Reshaping a nanobody against a YkgJ family cysteine cluster protein

The starting design was a 125-residue nanobody that sat with all three binding loops, CDR1 to CDR3, against a largely helical surface of its target, a YkgJ family cysteine cluster protein from Nitrospirota. Nothing was measured: every structure and outcome here came from computer prediction.

Target sequence: MKGQDEKAVDAMKDGVVVRPVNSVYRRDSAFSYACHACSRCCHDKVIRLNPYEVDRLAMNRGITTTEFLSRYTESNGTSLRRVEEGACVFLSRQGCGVHEDRPLVCRLYPLGRRVTAEGEETFHELTPHPRTEGEYGRGGTVQDFLTTQGAQPFIEAVDRYVELVGSMAVKLHSVAANDHDLLAEVKQATEGVDQRHDAILRDWTDMDSVLTQYCLERGMTVPDDVTERMPLHIRAVTERLDKL

Starting nanobody: DVQLVESGGGSVQAGGSLRLSCAASGKLSSIYVMGWFRQAPGKEREGVAAGLTLFDREYYADSVKGRFTVSLDNAENTVYLQMNSLKPEDTALYYCAAGLTTLRRFRNPDSIDYWGQGTQVTVSS

Predicted structure:
Amino acid sequence: MKGQDEKAVDAMKDGVVVRPVNSVYRRDSAFSYACHACSRCCHDKVIRLNPYEVDRLAMNRGITTTEFLSRYTESNGTSLRRVEEGACVFLSRQGCGVHEDRPLVCRLYPLGRRVTAEGEETFHELTPHPRTEGEYGRGGTVQDFLTTQGAQPFIEAVDRYVELVGSMAVKLHSVAANDHDLLAEVKQATEGVDQRHDAILRDWTDMDSVLTQYCLERGMTVPDDVTERMPLHIRAVTERLDKL
Amino acid sequence: DVQLVESGGGSVQAGGSLRLSCAASGKLSSIYVMGWFRQAPGKEREGVAAGLTLFDREYYADSVKGRFTVSLDNAENTVYLQMNSLKPEDTALYYCAAGLTTLRRFRNPDSIDYWGQGTQVTVSS
């Protein structure tokens, strides 16, 4: 037994239950879950999207990532749009209309995935919706569940984009600090540096926009396959970042 | 160009709970991390908890793990700190903090671009 499988204090305040730490799972922890397609997990959730998830969903809908971001997201392109009563924009009477390409959080339900700043991965049970019809058990491992849900490519994608955004943050912070500390002459020569940062990395989450520009500049064909598109997107953004 | 407005501080007995809120406005593209620092009298400002604005990733100081929960609401551009099982040593001025940084770097106040004015939390025995 490695790590800390300690019980969290169950805190009750005004009818709100805080999940205990003893719900902490790892990939080898016993766990199973059978979804009975009740669709109750598709309400009242903020579903954040990374560019890989946007790409999968856009392809599912037969549109560009540019059009997808405009039509199906909210919060400045960061989350799936919610419609009346907090329902996911893709929820239909037949269930999730994009099930094959659903985001990671939808694949993980009823688990949430946590990764510490040091890279330690754990899972925890989310509070179930009232009348959730799925069956919980210990008939496998968390790893078995992730495999069944096709979660691994989405886990890899989110981890790579967390690293990329971290690199962006560090680089942008460094450039801003240097401009602040440099002579007025240098700052004048970089007039609109704040606007330049926005322009260079503007729409970086729009994979079609980024890849089209990148491939045109290099005489390359934009890939059609999501498995080729994401690594190329990360490379393209990294190269933009290096030019700052 | 980013303003952070805090609320929710106050006084509570040991074992009690408080919830802090911080709403961000202005140029939100300038922040990738939002969270909380605290400064007890005579002590250095220390990181408490933070989250990424674009991902479900969180950091907690060891002293608050299991008791405090950070959450972000991107629709309202607001970070919350739910503080349960409060102890007298949690007494401090709590600052909302945000910037172009990472969860690993968040512990260092020099990595923070924007600060709130601070809200006092007092926990009495």

Residues are numbered sequentially along each chain, without an antibody scheme. The nanobody's CDR2 covered a hydrophobic target patch around Val158, Tyr161, Val162 and Val165, with salt bridges alongside. CDR3 lay farther along that helix, from Gly166 to His173, while CDR1 reached the target's acidic Asp194 and Asp198. Each round made swaps in the current lead and was judged against it.

The first round put asparagine in place of Asp56, a CDR2 residue that formed a salt bridge with target Arg48. The result was a large predicted loss, and the nanobody could no longer be placed reliably. Asparagine has nearly the shape of aspartate but no charge, so the attraction to arginine probably helped hold the starting arrangement.

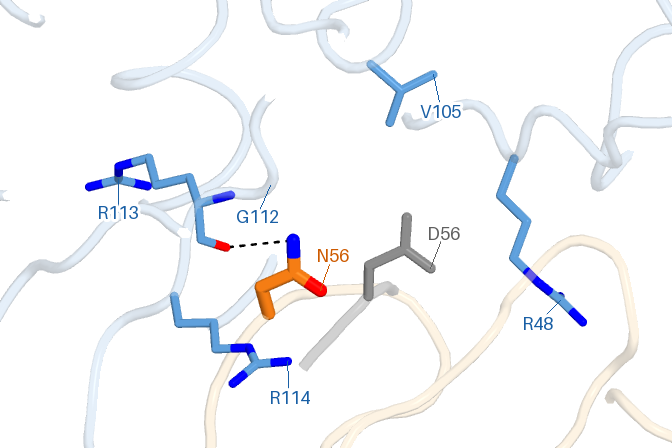
Asparagine (orange) in place of Asp56 (gray), with target residues in blue, including Arg48, Arg113 and Arg114. These views use one predicted model apiece and draw its polar contacts as dashes; the text follows the consensus of the predictions, so the two can differ.

Round two combined arginine in place of Lys27, methionine in place of Phe55 and threonine in place of Tyr59. Lys27 had paired with target Asp194 and Asp198, Phe55 had covered the hydrophobic patch, and Tyr59 had no consistent partner. This variant was predicted to bind far worse. No dependable complex emerged, and the loss could not be assigned to any one swap.

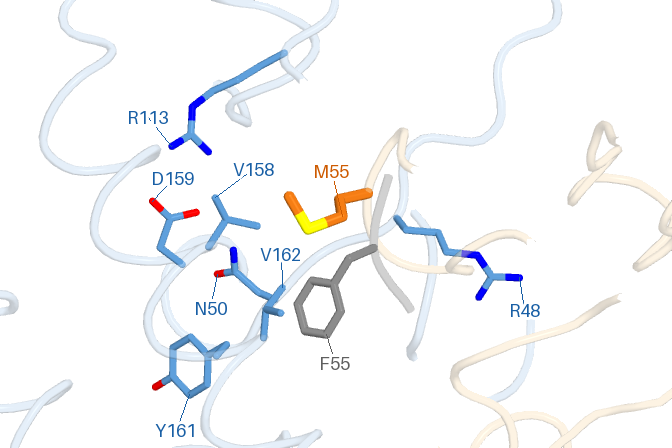
Methionine in place of Phe55, with target Arg48, Val158, Tyr161 and Val162.

Next came valine in place of Thr102, which rested on target Gly166 from CDR3. The predicted effect was strongly negative, leaving the binding arrangement uncertain. Valine exchanges threonine's hydroxyl for a methyl group. Because glycine lets neighbors approach the helix backbone closely, this spot may have been sensitive to small changes in shape or polarity.

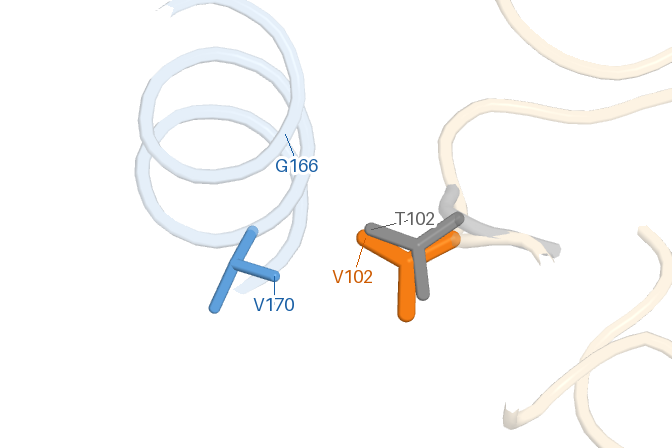
Valine in place of Thr102, with target Gly166 and Val170.

Round four paired methionine in place of Phe55, on the hydrophobic patch, with lysine in place of Arg107, which formed a salt bridge with target Glu118. Together they gave a predicted gain, and both were carried forward. The nanobody shifted: Met55 lay against target Asn50, Tyr161, Val162, Val165 and Trp204 and made a backbone hydrogen bond to Arg48, while Lys107 only grazed Glu118. In CDR1, Ser29 and Ser30 gained hydrogen bonds to target Asp194, as did Tyr32 to target His197. The binder's Asp56 lost its salt bridge, and its Asp113 lost a hydrogen bond to target His173. Flexible methionine may have allowed a better seating, although neither swap was tested alone.

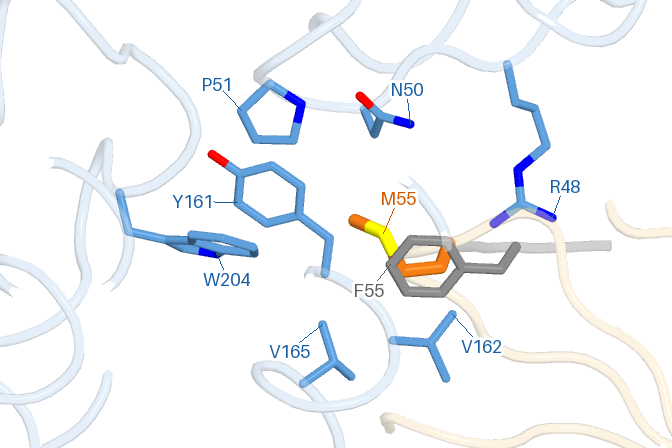
Methionine in place of Phe55, with target Arg48, Asn50, Tyr161, Val165 and Trp204.

Round five tried aspartate in place of Leu100, a CDR3 residue nestled against target Ala169, Leu172, His173 and Val193. A large predicted loss followed, with no trustworthy placement. The likely reason was the cost of stripping water from a charged group to bury it on a mostly nonpolar surface.

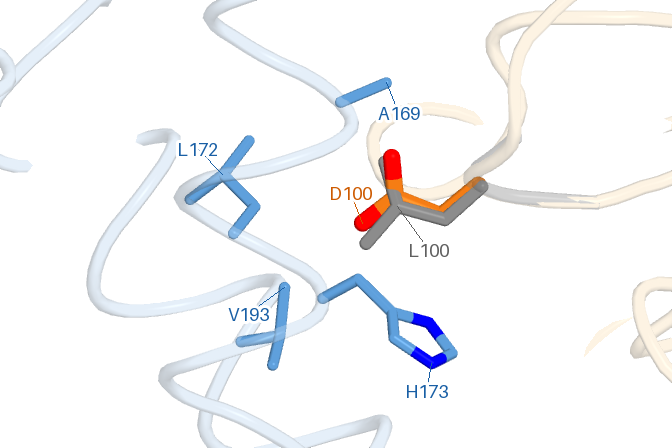
Aspartate in place of Leu100, overlaid on the current lead's pose, with target Ala169, Leu172, His173 and Val193.

The sixth round brought asparagine in place of Ser30, valine in place of Thr102 and tryptophan in place of Arg104. Ser30 had hydrogen-bonded to target Asp194, Thr102 had touched target Gly166, and Arg104 had hydrogen-bonded to the target backbone at Ala117. The design was predicted to bind much worse, and its position was unresolved. Valine had already been damaging alone and may have been enough here, so little could be learned about its companions.

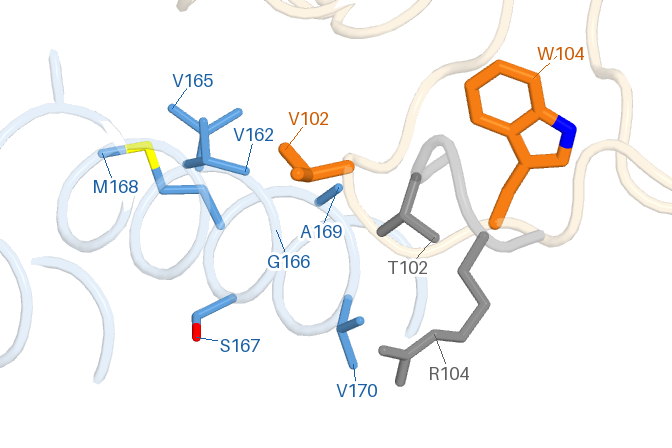
Tryptophan in place of Arg104 and valine in place of Thr102, overlaid on the current lead's pose, with target Val162, Gly166 and Val170.

Round seven put tyrosine in place of Leu52, leucine in place of Met55 and isoleucine in place of Arg104. Leu52 and Met55 had both touched the hydrophobic patch and made backbone hydrogen bonds to target Arg48, while Arg104 had bonded to target Ala117. The predicted effect was sharply negative, with no reliable contacts to inspect. A bulky ring and a branched side chain might have crowded CDR2, but removing the arginine could also have mattered.

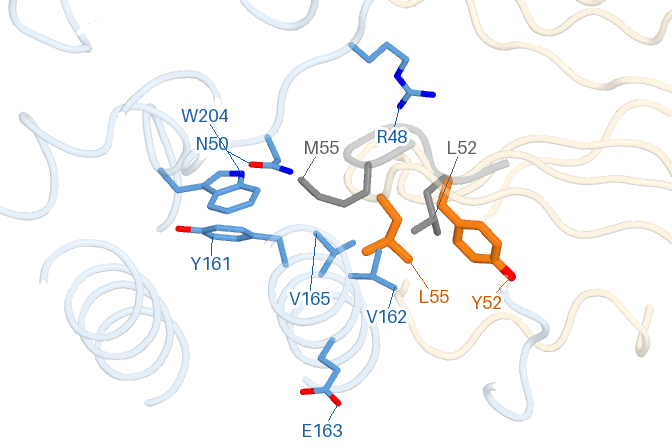
Leucine in place of Met55 and tyrosine in place of Leu52, overlaid on the current lead's pose, with target Arg48, Val162 and Trp204.

Round eight tested arginine in place of Lys27, which by then leaned on target Asp194. Predicted binding was essentially unchanged, and the current lead stayed. Arginine touched the same aspartate, though the binder's Tyr60 lost contact with target Arg114. Either long, positive side chain seemed to serve.

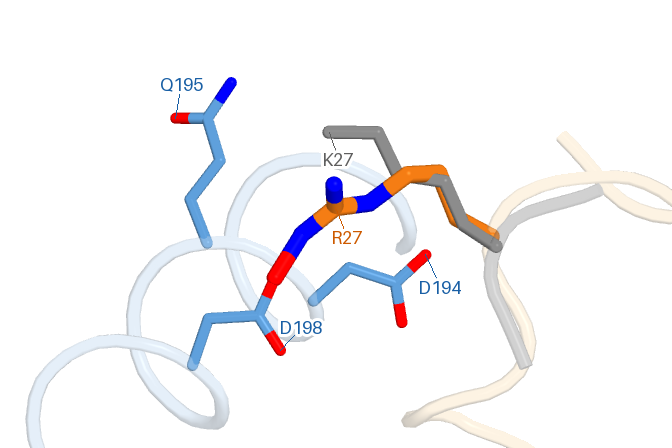
Arginine in place of Lys27, with target Asp194, Gln195 and Asp198.

The ninth round introduced phenylalanine in place of Arg57. This CDR2 arginine had lain on target Val115 and Val162 and formed a salt bridge with Asp159, close to the target's own positive Arg113. The variant was predicted to bind better and became the current lead. Phe57 contacted target Val115, Val158 and Val162, and the nanobody shifted again. Its Leu52 reached target Val165, Met55 reached target Val158, and Lys27 formed a salt bridge with target Asp194, although Ser30 lost its backbone hydrogen bond. Relieving charge repulsion and covering the valines with a nonpolar ring apparently outweighed the lost pairing with Asp159.

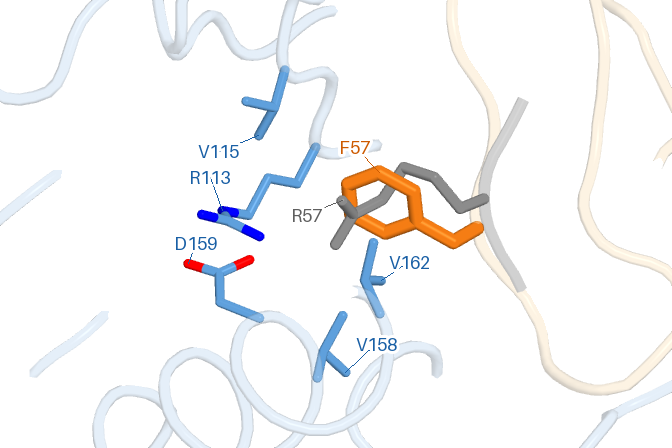
Phenylalanine in place of Arg57, with target Arg113, Val115, Val158, Asp159 and Val162.

Round ten used methionine in place of Glu58, which only brushed target Arg48 and Val115. The predicted loss was large, and no convincing complex remained. Such faint contacts did not explain it. Glu58 had paired with target Arg114 in the starting design, so its negative charge may still have mattered near these arginines.

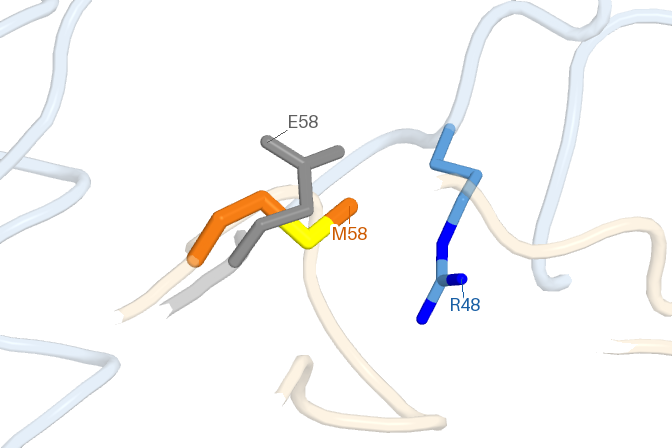
Methionine in place of Glu58, with target Arg48.

In round eleven the swap was asparagine in place of Ser29, a hydrogen-bonding partner of target Asp194. The predicted effect was positive, and the swap was kept. Asn29 lay against target Asp194 and His197 and hydrogen-bonded to Asp198. The binder's Ser30 regained its backbone bond, and both it and Leu100 picked up contact with target Val193, while Lys27 largely let go of Asp194. Asparagine's longer reach probably helped CDR1 settle along this helix.

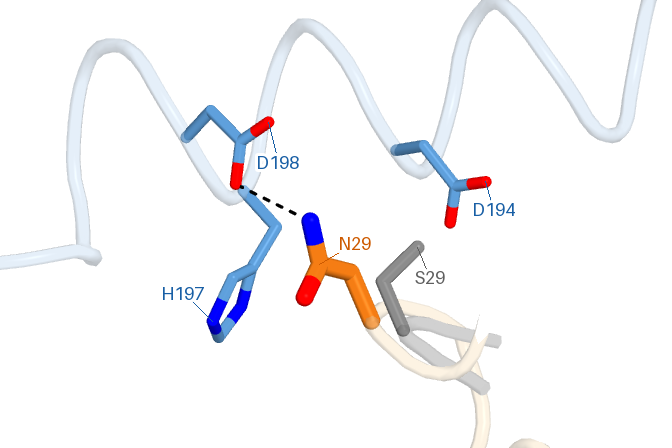
Asparagine in place of Ser29, with target Asp194, His197 and Asp198.

Round twelve returned to arginine in place of Lys27, now only skimming target Asp194. The predicted effect was about neutral, so lysine remained. Arg27 did form a salt bridge with target Glu191, but a charge pair at the edge of an interface competes with water and may add little.

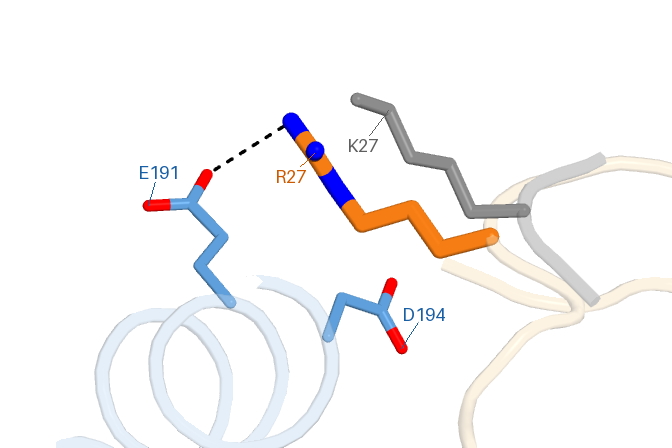
Arginine in place of Lys27, with target Glu191 and Asp194.

Round thirteen put tyrosine in place of Phe57, which covered target Val115, Val158 and Val162. This was predicted to bind worse and was dropped. Tyr57 stayed on Val158 and Val162 but lost Val115. The only chemical difference was a hydroxyl, whose bulk or polarity presumably fitted poorly among the valines.

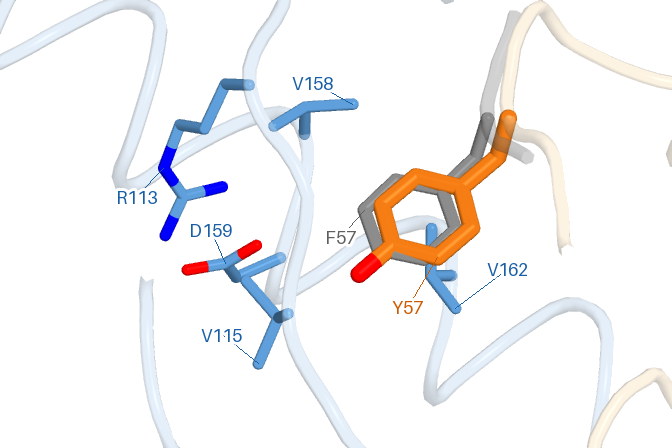
Tyrosine in place of Phe57, with target Val115, Val158 and Val162.

Round fourteen combined histidine in place of Asn29, threonine in place of Ser30 and tyrosine in place of Arg104. Asn29 and Ser30 had hydrogen-bonded to target Asp198 and Asp194 respectively, while Arg104 by now scarcely reached target Ala117. The outcome was a large predicted loss. His29 and Thr30 made only glancing contacts, and Leu100 lost target Val193, although Tyr104 rested on Ala117. The bulkier CDR1 residues plausibly disrupted the loop's hydrogen bonding, but no swap was isolated.

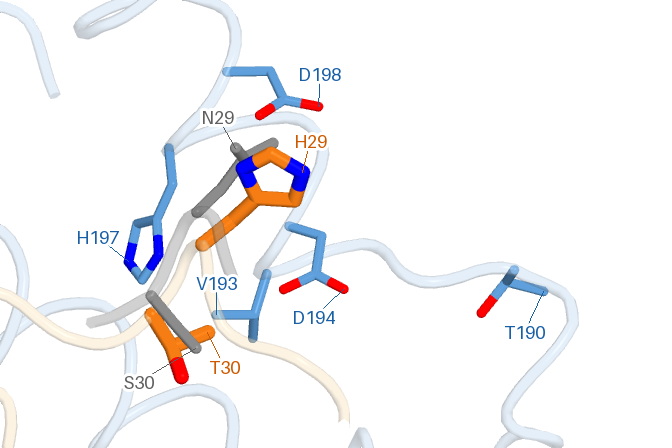
Histidine in place of Asn29 and threonine in place of Ser30, with target Val193, Asp194, His197 and Asp198.

Round fifteen combined arginine in place of Lys27, threonine in place of Tyr59 and aspartate in place of Asn108. Lys27 had grazed target Asp194, and the others had no stable target contact. The outcome was a predicted gain, and all three were kept. Arg27 lay against target Glu191 in a salt bridge, Ser30 added a hydrogen bond to target Asp194, Thr59 just brushed target Val115, and Asp108 found no regular partner. Since arginine alone had been neutral, the other swaps probably contributed, though their contacts did not show how.

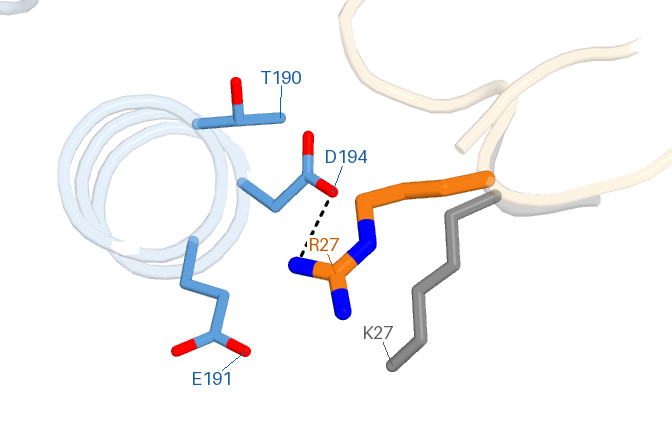
Arginine in place of Lys27, with target Thr190, Glu191 and Asp194.

That design was the best overall, predicted to bind far better than the start, with a confidently modelled interface. It carried Arg27, Asn29, Met55, Phe57, Thr59, Lys107 and Asp108. These included every swap from round two, where the predicted loss had been large, a reminder that a swap's effect can depend on the surrounding sequence.

Final nanobody: DVQLVESGGGSVQAGGSLRLSCAASGRLNSIYVMGWFRQAPGKEREGVAAGLTLMDFETYADSVKGRFTVSLDNAENTVYLQMNSLKPEDTALYYCAAGLTTLRRFKDPDSIDYWGQGTQVTVSS

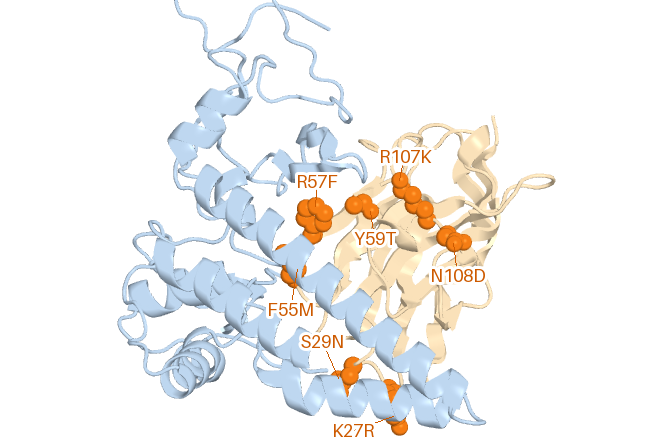
The final complex, with the target pale blue, the nanobody pale orange and side chains that differ from the start as orange spheres.

Against this target, the predictions favored a nonpolar core: binder Leu52, Leu54, Met55 and Phe57 over the patch around target Val162 and Val165, with Tyr32 and Leu100 near target Ala169 and Leu172. Binder position 57 preferred phenylalanine to arginine or tyrosine. In CDR1 they favored compact hydrogen-bonding residues, Asn29 and Ser30, facing target Asp198 and Asp194, with either lysine or arginine at binder position 27. Salt bridges from Asp56 to target Arg48 and from Lys107 to target Glu118 flanked the final interface, and framework residues added further contact. The predictions argued against removing the binder's negative charge at 56 or 58, burying a charge at 100, or putting valine in place of Thr102 against target Gly166.